Researcher: The target is the phosphatase KdsC (3-deoxy-D-manno-octulosonate 8-phosphate phosphatase) from Bacteria, and the binder is a 76-residue minibinder.
Target sequence: MGEYNIAPRILPLKMLIVDIDGVLSDGKIIYGTGELELKNFCVKDGLGLYFLTRSGMLQLAIITGKEGEIVKKRGEELGASEIYTGYPEKMTAYDKILERYGLCDDEVAFIGDDIIDIPVMQRVGFAVAPKDAVLRTKKVAHYVTRSPAGRGAVREVAELIFAIKRADFHGIELSNVKLG
Starting binder sequence: MTIEDGKVIFDLKNGRLVLDLDEETMTINYKGKEYIFDLEQDEESFFNELIAAGIDDPEMLDAIMFATLLFLRANR

Modelled complex:
């Protein structure tokens, strides 16, 4: 019923912004000894984003508070246009992205999982929270995924954007496009 | 995009993509070569084959992703 209310929010999109931890990853911390750093990424999320970026449908940006070579390598694999590491205050990076790309808020989708994401989520045209995001963050989202973070949440969003934009492009009725 | 006899056909600037819903295959003609992909294989293997084939044209990637979505919805 309300699933078709999101199409007007998706059609204007030009950029998707995601975090790493709790969005692309499952948000877990893995401790080891020594200098080893590990992050778990979902292959299906990556493939969805790869097609989203390499087809030219949307640009991808990453904003994360963490530093690290893993984030930069992953962002490059995914075709990210911008990778902002070391930005725990995501609004600062968000404003820089809008200015650089000449975007307005309604042309941006943002996937956030925690309270620190709420200010950006309240501005963007399409705010998304993964299934396992904190409750307050889910309450401000326009869409809450059926899949958890690091287990298909981002893939679900990529497919949703593709389905709605391509159905519109090909003149296919949105009622013929199943969500989820 | 055209649909006929259980096939979805994309005639693109740099190639052609045919999704065969009955055979569960995706046939891509690109740069003078024909690629046939089995859609019953796991998704990672499918995409690894695409990357290995060097299919990086944006219009073709768009069509591949949309055809994949159409296939998944047809099999529900």
């Amino acid at each position: 019923m309300g699933e078709y209310n999101i199409a007007p929010r998706i059609l204007p999109l030009k950029m998707l912004i995601v975090d790493i931890d709790g969005v692309l990853s499952d948000g877990k911390i893995i401790y080891g000894t020594g200098e080893l750093e590990l992050k778990n990424f979902c292959v299906k999320d990556g493939l969805g984003l790869y097609f989203l970026t390499r087809s030219g449908m949307l640009q991808l940006a990453i904003i994360t508070g963490k530093e690290g070579e893993i984030v930069k390598k992953r962002g490059e694999e995914l075709g990210a246009s911008e990778i902002y590491t070391g930005y725990p205050e995501k609004m600062t990076a968000y404003d820089k992205i809008l200015e650089r790309y000449g975007l307005c808020d309604d042309e941006v989708a943002f996937i956030g999982d925690d309270i620190i994401d709420i200010p950006v989520m309240q501005r963007v045209g399409f705010a998304v929270a993964p299934k396992d995001a904190v409750l307050r963050t889910k309450k401000v989202a326009h869409y809450v995924t059926r899949s958890p973070a690091g287990r298909g949440a981002v893939r679900e969003v990529a497919e949703l954007i593709f389905a709605i934009k391509r159905a519109d492009f090909h003149g296919i009725e949105l009622s013929n496009v199943k969500l989820g | 995009m055209t649909i006929e006899d259980g096939k979805v056909i994309f005639d693109l600037k740099n190639g052609r993509l045919v999704l065969d819903l009955d055979e569960e295959t995706m046939t891509i003609n690109y740069k003078g070569k024909e690629y046939i992909f089995d859609l019953e294989q796991d998704e990672e293997s499918f995409f690894n084959e695409l990357i290995a084939a060097g299919i990086d044209d944006p219009e073709m990637l768009d069509a591949i992703m949309f055809a994949t979505l159409l296939f998944l919805r047809a099999n529900r």
Where does the binder sit?

Modeller: On a mostly helical face of the target. One patch is greasy and aromatic: L47, Y50, F51, F162 and A163, with H170, I172 and L174 further along. Charges sit around it: K44, R54, R155 and R166 are positive, E159 negative. The binder covers this with two helices. From helix 1, F47 packs against target L47 and F51, while E43 forms a salt bridge with target R155. From helix 2, L61, I64, M65, F66 and L69 supply most of the greasy contact, and D62 pairs with target R166. Structures and outcomes here are all computed, not measured: a change in binding means a change in how favorably a structure prediction model rates that variant's interface.

Researcher: The first candidate carries two swaps, F47V on helix 1 and L69H on helix 2. F47 packs on target L47 and F51; L69 packs on target E159, F162 and A163. What happens?

Modeller: The pair is predicted to bind far worse, so the starting design remains the current lead. The model finds no placement it trusts, which leaves no new contacts to read. A likely reason is that valine offers less surface than phenylalanine and histidine is more polar than leucine, both in greasy surroundings. The two swaps can't be separated.

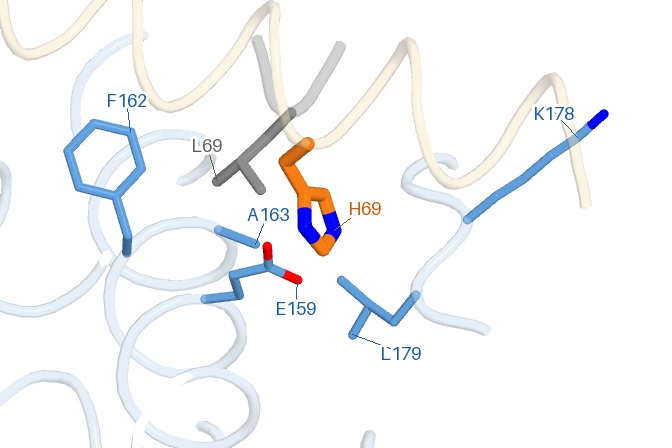
Binder L69H, with the old side chain gray, the new one orange, and target residues E159, F162, A163, K178 and L179 blue. Throughout, dashed lines are the polar contacts of just the one model drawn; the description keeps to bonds found in a majority of the models.

Researcher: Next, E43D with L69F. E43 holds the salt bridge to target R155, and L69 sits against E159, F162 and A163. One swap keeps the charge, the other keeps the grease.

Modeller: Even so, this candidate is expected to reduce affinity greatly, and the lead is unchanged. Again no reliable pose emerges. Aspartate is shorter than glutamate and phenylalanine bulkier than leucine, so either change of size could be to blame, or both.

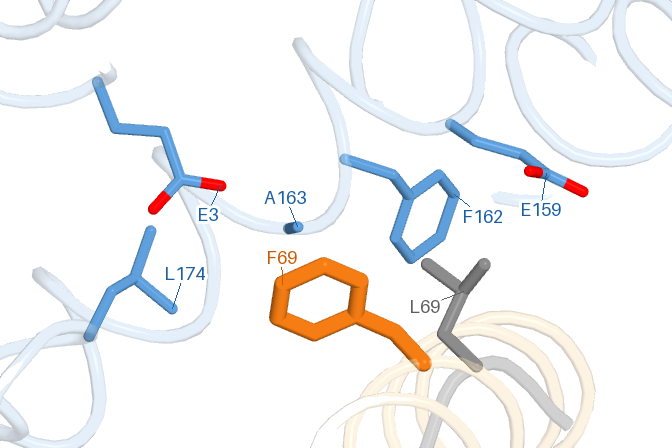
Binder L69F beside target residues E3, E159, F162, A163 and L174.

Researcher: Now a single swap, F66L on helix 2. F66 packs on target R166, H170 and I172. Does leucine do the same job?

Modeller: Not according to the prediction: it is expected to bind worse, and the current lead stays. The new side chain can't be placed with confidence. Leucine is greasy too, but it is smaller and lacks the aromatic ring, which may matter beside an arginine and a histidine.

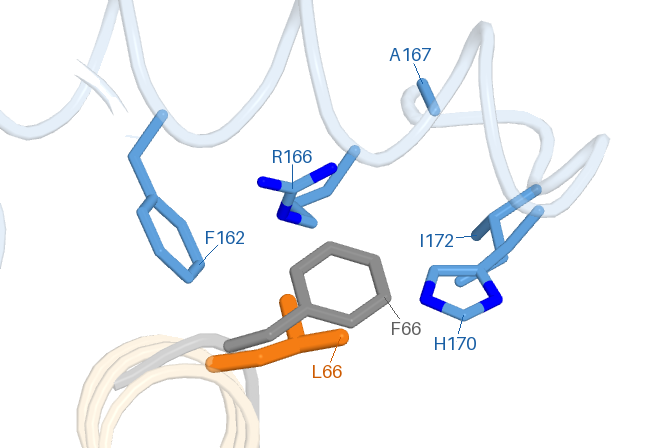
Binder F66L beside target residues F162, R166, A167, H170 and I172.

Researcher: What about M1G together with L61S? M1, at the start of the chain, packs on target H170 and I172; L61 packs on F51 and R54.

Modeller: Predicted affinity is about the same, so the lead isn't replaced. The pose shifts. G1 now has a backbone-to-backbone hydrogen bond with target H170, and S61 still touches F51 and R54, adding S55. Binder I3 and F10 pick up contact with target I172, F10 also meets F169, and F66 loses H170. The new contacts may offset the lost greasy surface, though the paired swaps could also hide opposite effects.

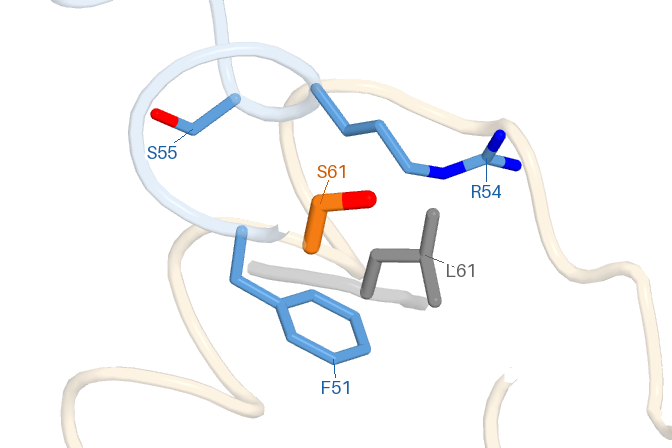
Binder L61S beside target residues F51, R54 and S55.

Researcher: I51Y next, on helix 1. I51 only grazes target Y50, so there seems to be little to lose.

Modeller: It is nonetheless predicted to bind worse, and the current lead holds. No dependable pose comes back. The old contact is too slight to explain the drop; tyrosine's extra bulk may fit poorly, but the contacts don't show that.

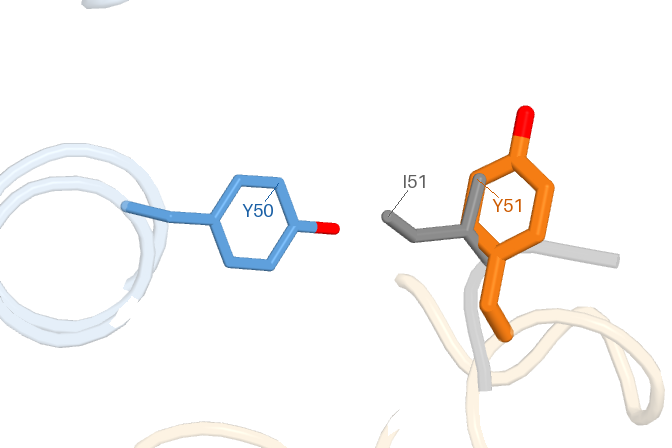
Binder I51Y beside target residue Y50.

Researcher: Its neighbor L50 is also marginal, making only light contact with target F51. The candidate is L50A.

Modeller: This swap is expected to reduce affinity by a large margin, so it isn't kept. The model doesn't settle on a trustworthy pose. Alanine removes most of a greasy side chain next to a phenylalanine, yet the light contact alone hardly accounts for so big a loss.

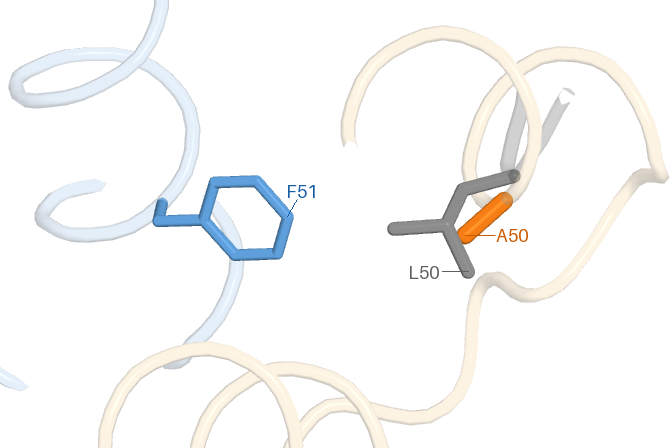
Binder L50A, laid onto the earlier design's pose, beside target residue F51.

Researcher: Then take L50I at the same place, against the same F51.

Modeller: Here affinity is predicted to be roughly unchanged, and the current lead stays. I50 packs on target F51, binder E44 reaches target L47 and I51 reaches Y50, while I64 lets go of F51. Isoleucine is as greasy as leucine and about the same size, which probably explains why it is tolerated where alanine isn't.

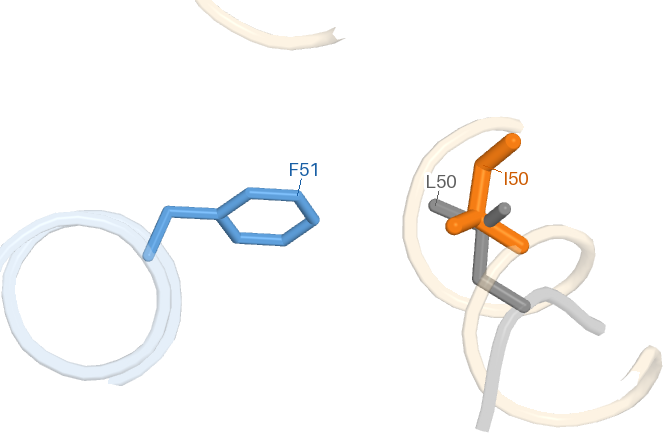
Binder L50I beside target residue F51.

Researcher: Back to E43, with its salt bridge to target R155. The candidate is E43M, alone.

Modeller: It is predicted to bind far worse, and the lead doesn't change. No confident pose is found. Methionine is similar in length but has no charge, so it can't pair with R155. That is the likely problem.

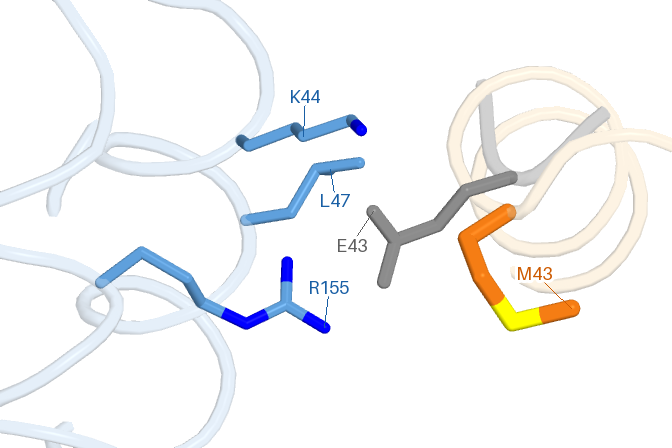
Binder E43M, laid onto the earlier design's pose, beside target residues K44, L47 and R155.

Researcher: M65F, on helix 2. M65 packs on target F51, E159 and F162.

Modeller: This one is expected to enhance affinity greatly, and it becomes the current lead. F65 packs on F51 and F162. Around it, binder E43 adds a salt bridge with target K44, F47 reaches Y50, and F66 reaches F162. An aromatic ring probably suits a spot between two target phenylalanines better than a flexible methionine does.

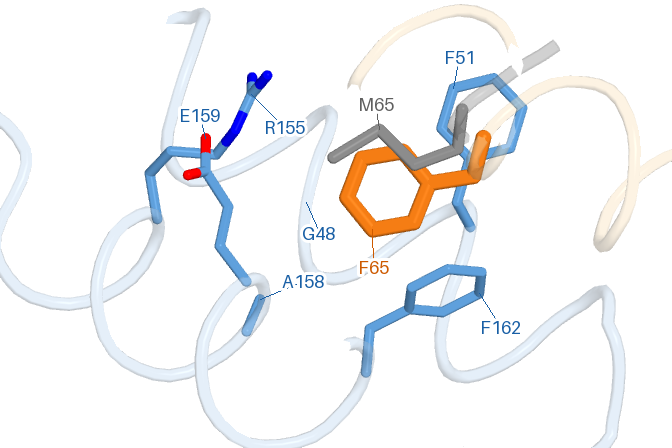
Binder M65F beside target residues G48, F51, R155, A158, E159 and F162.

Researcher: With F65 in place, D62S. D62 packs on target F162 and R166 and forms a salt bridge with R166.

Modeller: The swap is predicted to bind worse, so the M65F design stays in front. The pose shifts, and S62 keeps a hydrogen bond to R166. But serine is neutral, so the charge pairing is gone, and a hydrogen bond alone seems not to make up for it.

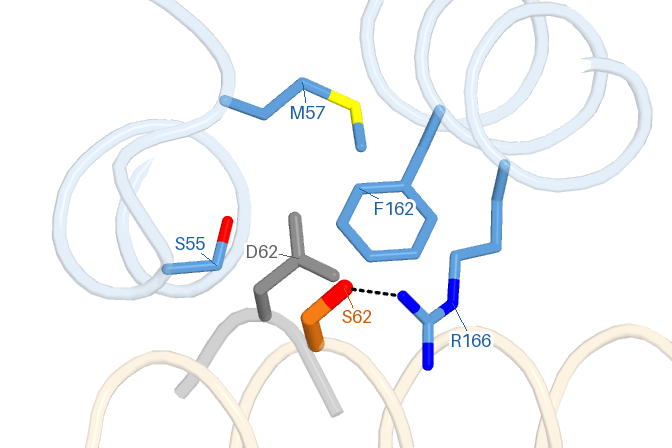
Binder D62S beside target residues S55, M57, F162 and R166.

Researcher: Two swaps on helix 2: L61M and F66H. In the current lead, L61 packs on target F51, R54 and S55, and F66 on F162, R166, D168, F169 and I172.

Modeller: Together they are expected to reduce affinity, and the lead stands. M61 keeps its contacts and adds Y50, whereas H66 is left with F162 only. The pose moves, and E43 loses its salt bridge with target K44. Histidine's smaller, more polar ring is a plausible cause, but this candidate alone can't clear L61M.

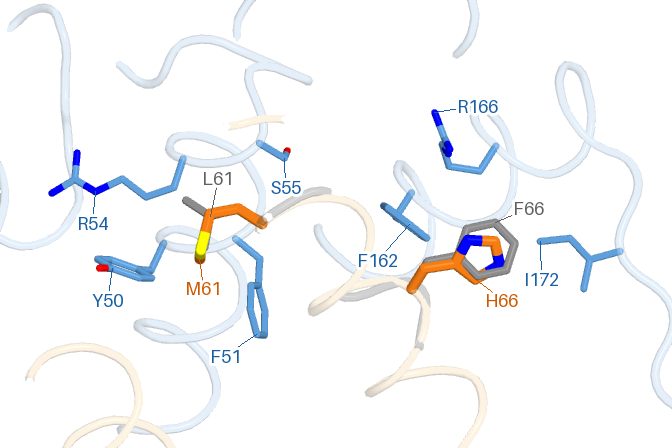
Binder F66H and L61M beside target residues Y50, F51, R54, S55, F162, R166 and I172.

Researcher: D5H is nearer the edge, in a loop. D5 makes only slight contact with target G180.

Modeller: No real change in affinity is predicted, and the current lead remains. H5 makes an equally slight contact, now with target V177, and the E43 salt bridge with K44 disappears. A residue that touches so little probably has little to give or lose.

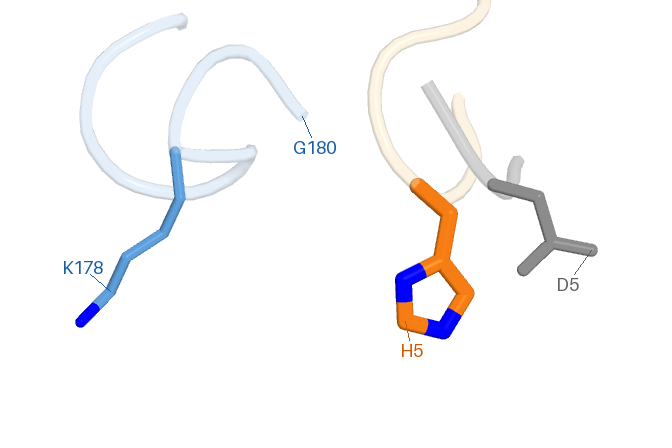
Binder D5H beside target residues K178 and G180.

Researcher: F66W with L69I. F66 has the contacts you just listed, and L69 packs on target E159, F162 and F169.

Modeller: The pair is predicted to bind better, and it takes over as the current lead, keeping F65. W66 packs on F162, A163, R166, A167, H170 and L174; I69 packs on E159, F162 and A163. Binder F65 gains E159 and L70 gains L179, while the E43 to K44 salt bridge is lost. Tryptophan's larger aromatic surface may account for the broader contact, but the credit is shared until the swaps are tested apart.

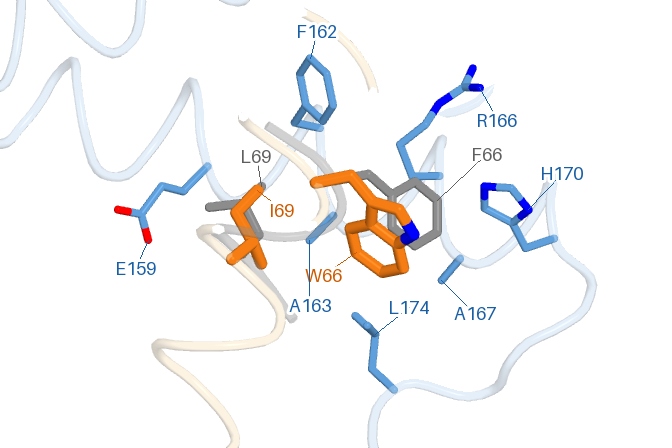
Binder F66W and L69I beside target residues E159, F162, A163, R166, A167, H170 and L174.

Researcher: So take W66H alone on that lead, with I69 left in place.

Modeller: Affinity is expected to fall sharply, and W66 is retained. H66 touches only target F162 and R166, giving up A163, A167, H170 and L174. Since nothing else changes, the loss belongs to this position: the smaller, more polar ring likely can't cover the same greasy surface.

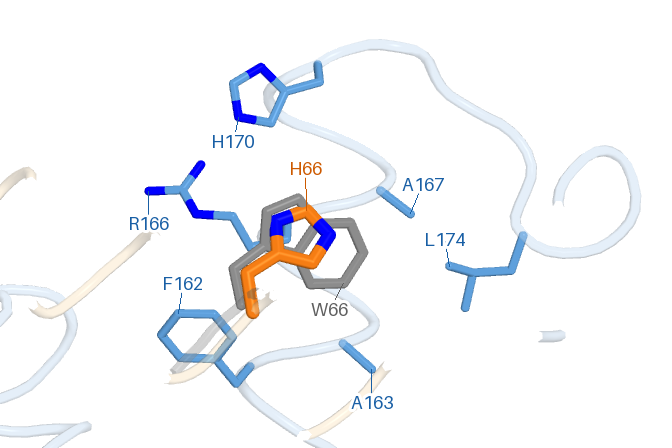
Binder W66H beside target residues F162, A163, R166, A167, H170 and L174.

Researcher: L21V, in a loop, with F65I. L21 packs on target L179; F65 packs on F51, R155, E159 and F162.

Modeller: This candidate is predicted to bind far worse, so the current lead survives. V21 still packs on L179, but I65 keeps only F162 and adds L52. Binder F47 trades Y50 for G48, and E43 ends up near target E159, a like charge. Losing the aromatic ring at 65 is the likelier cause, though L21V isn't excluded.

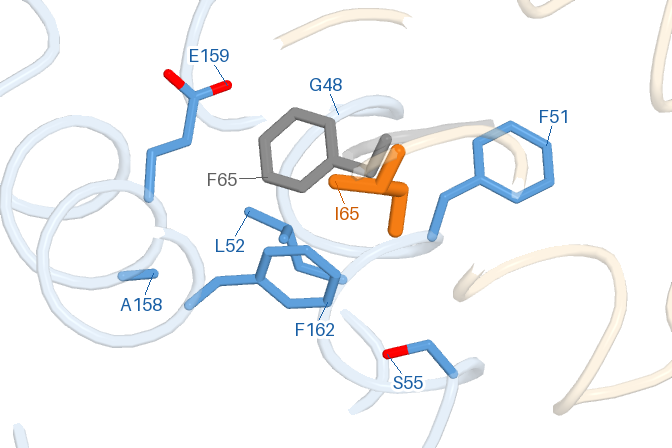
Binder F65I beside target residues G48, F51, L52, S55, A158, E159 and F162.

Researcher: Which design comes out best overall?

Modeller: The one carrying M65F, F66W and L69I, predicted to bind far better than the starting design.
Final binder sequence: MTIEDGKVIFDLKNGRLVLDLDEETMTINYKGKEYIFDLEQDEESFFNELIAAGIDDPEMLDAIFWATILFLRANR

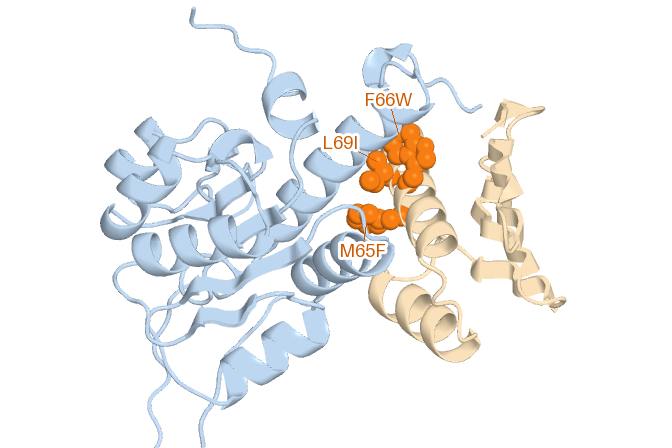
The whole final complex, with the target pale blue, the binder pale orange, and the side chains that differ from the start shown as orange spheres.

Researcher: What does this target want from a binder?

Modeller: The predictions favor large aromatics at the center of helix 2. At 65, phenylalanine beats methionine clearly, and isoleucine does badly, albeit alongside L21V. At 66, tryptophan looks best, phenylalanine serves, and leucine or histidine is better avoided.

Charge matters around that core. E43 faces target R155, and neutral methionine fails there; aspartate also fails, but only in company with L69F. D62 faces R166, and serine is a poor substitute.

The remaining greasy positions want the right size. At 50, leucine or isoleucine works and alanine doesn't. At 51, isoleucine is preferred to tyrosine. At 69, leucine and isoleucine both appear in good designs, while histidine and phenylalanine appear only in poor pairs. F47 is best left alone, since valine has been tried only in a failing pair.

Position 5 seems free to vary. Position 61 may be tolerant too, but its swaps always came with others, so that stays open.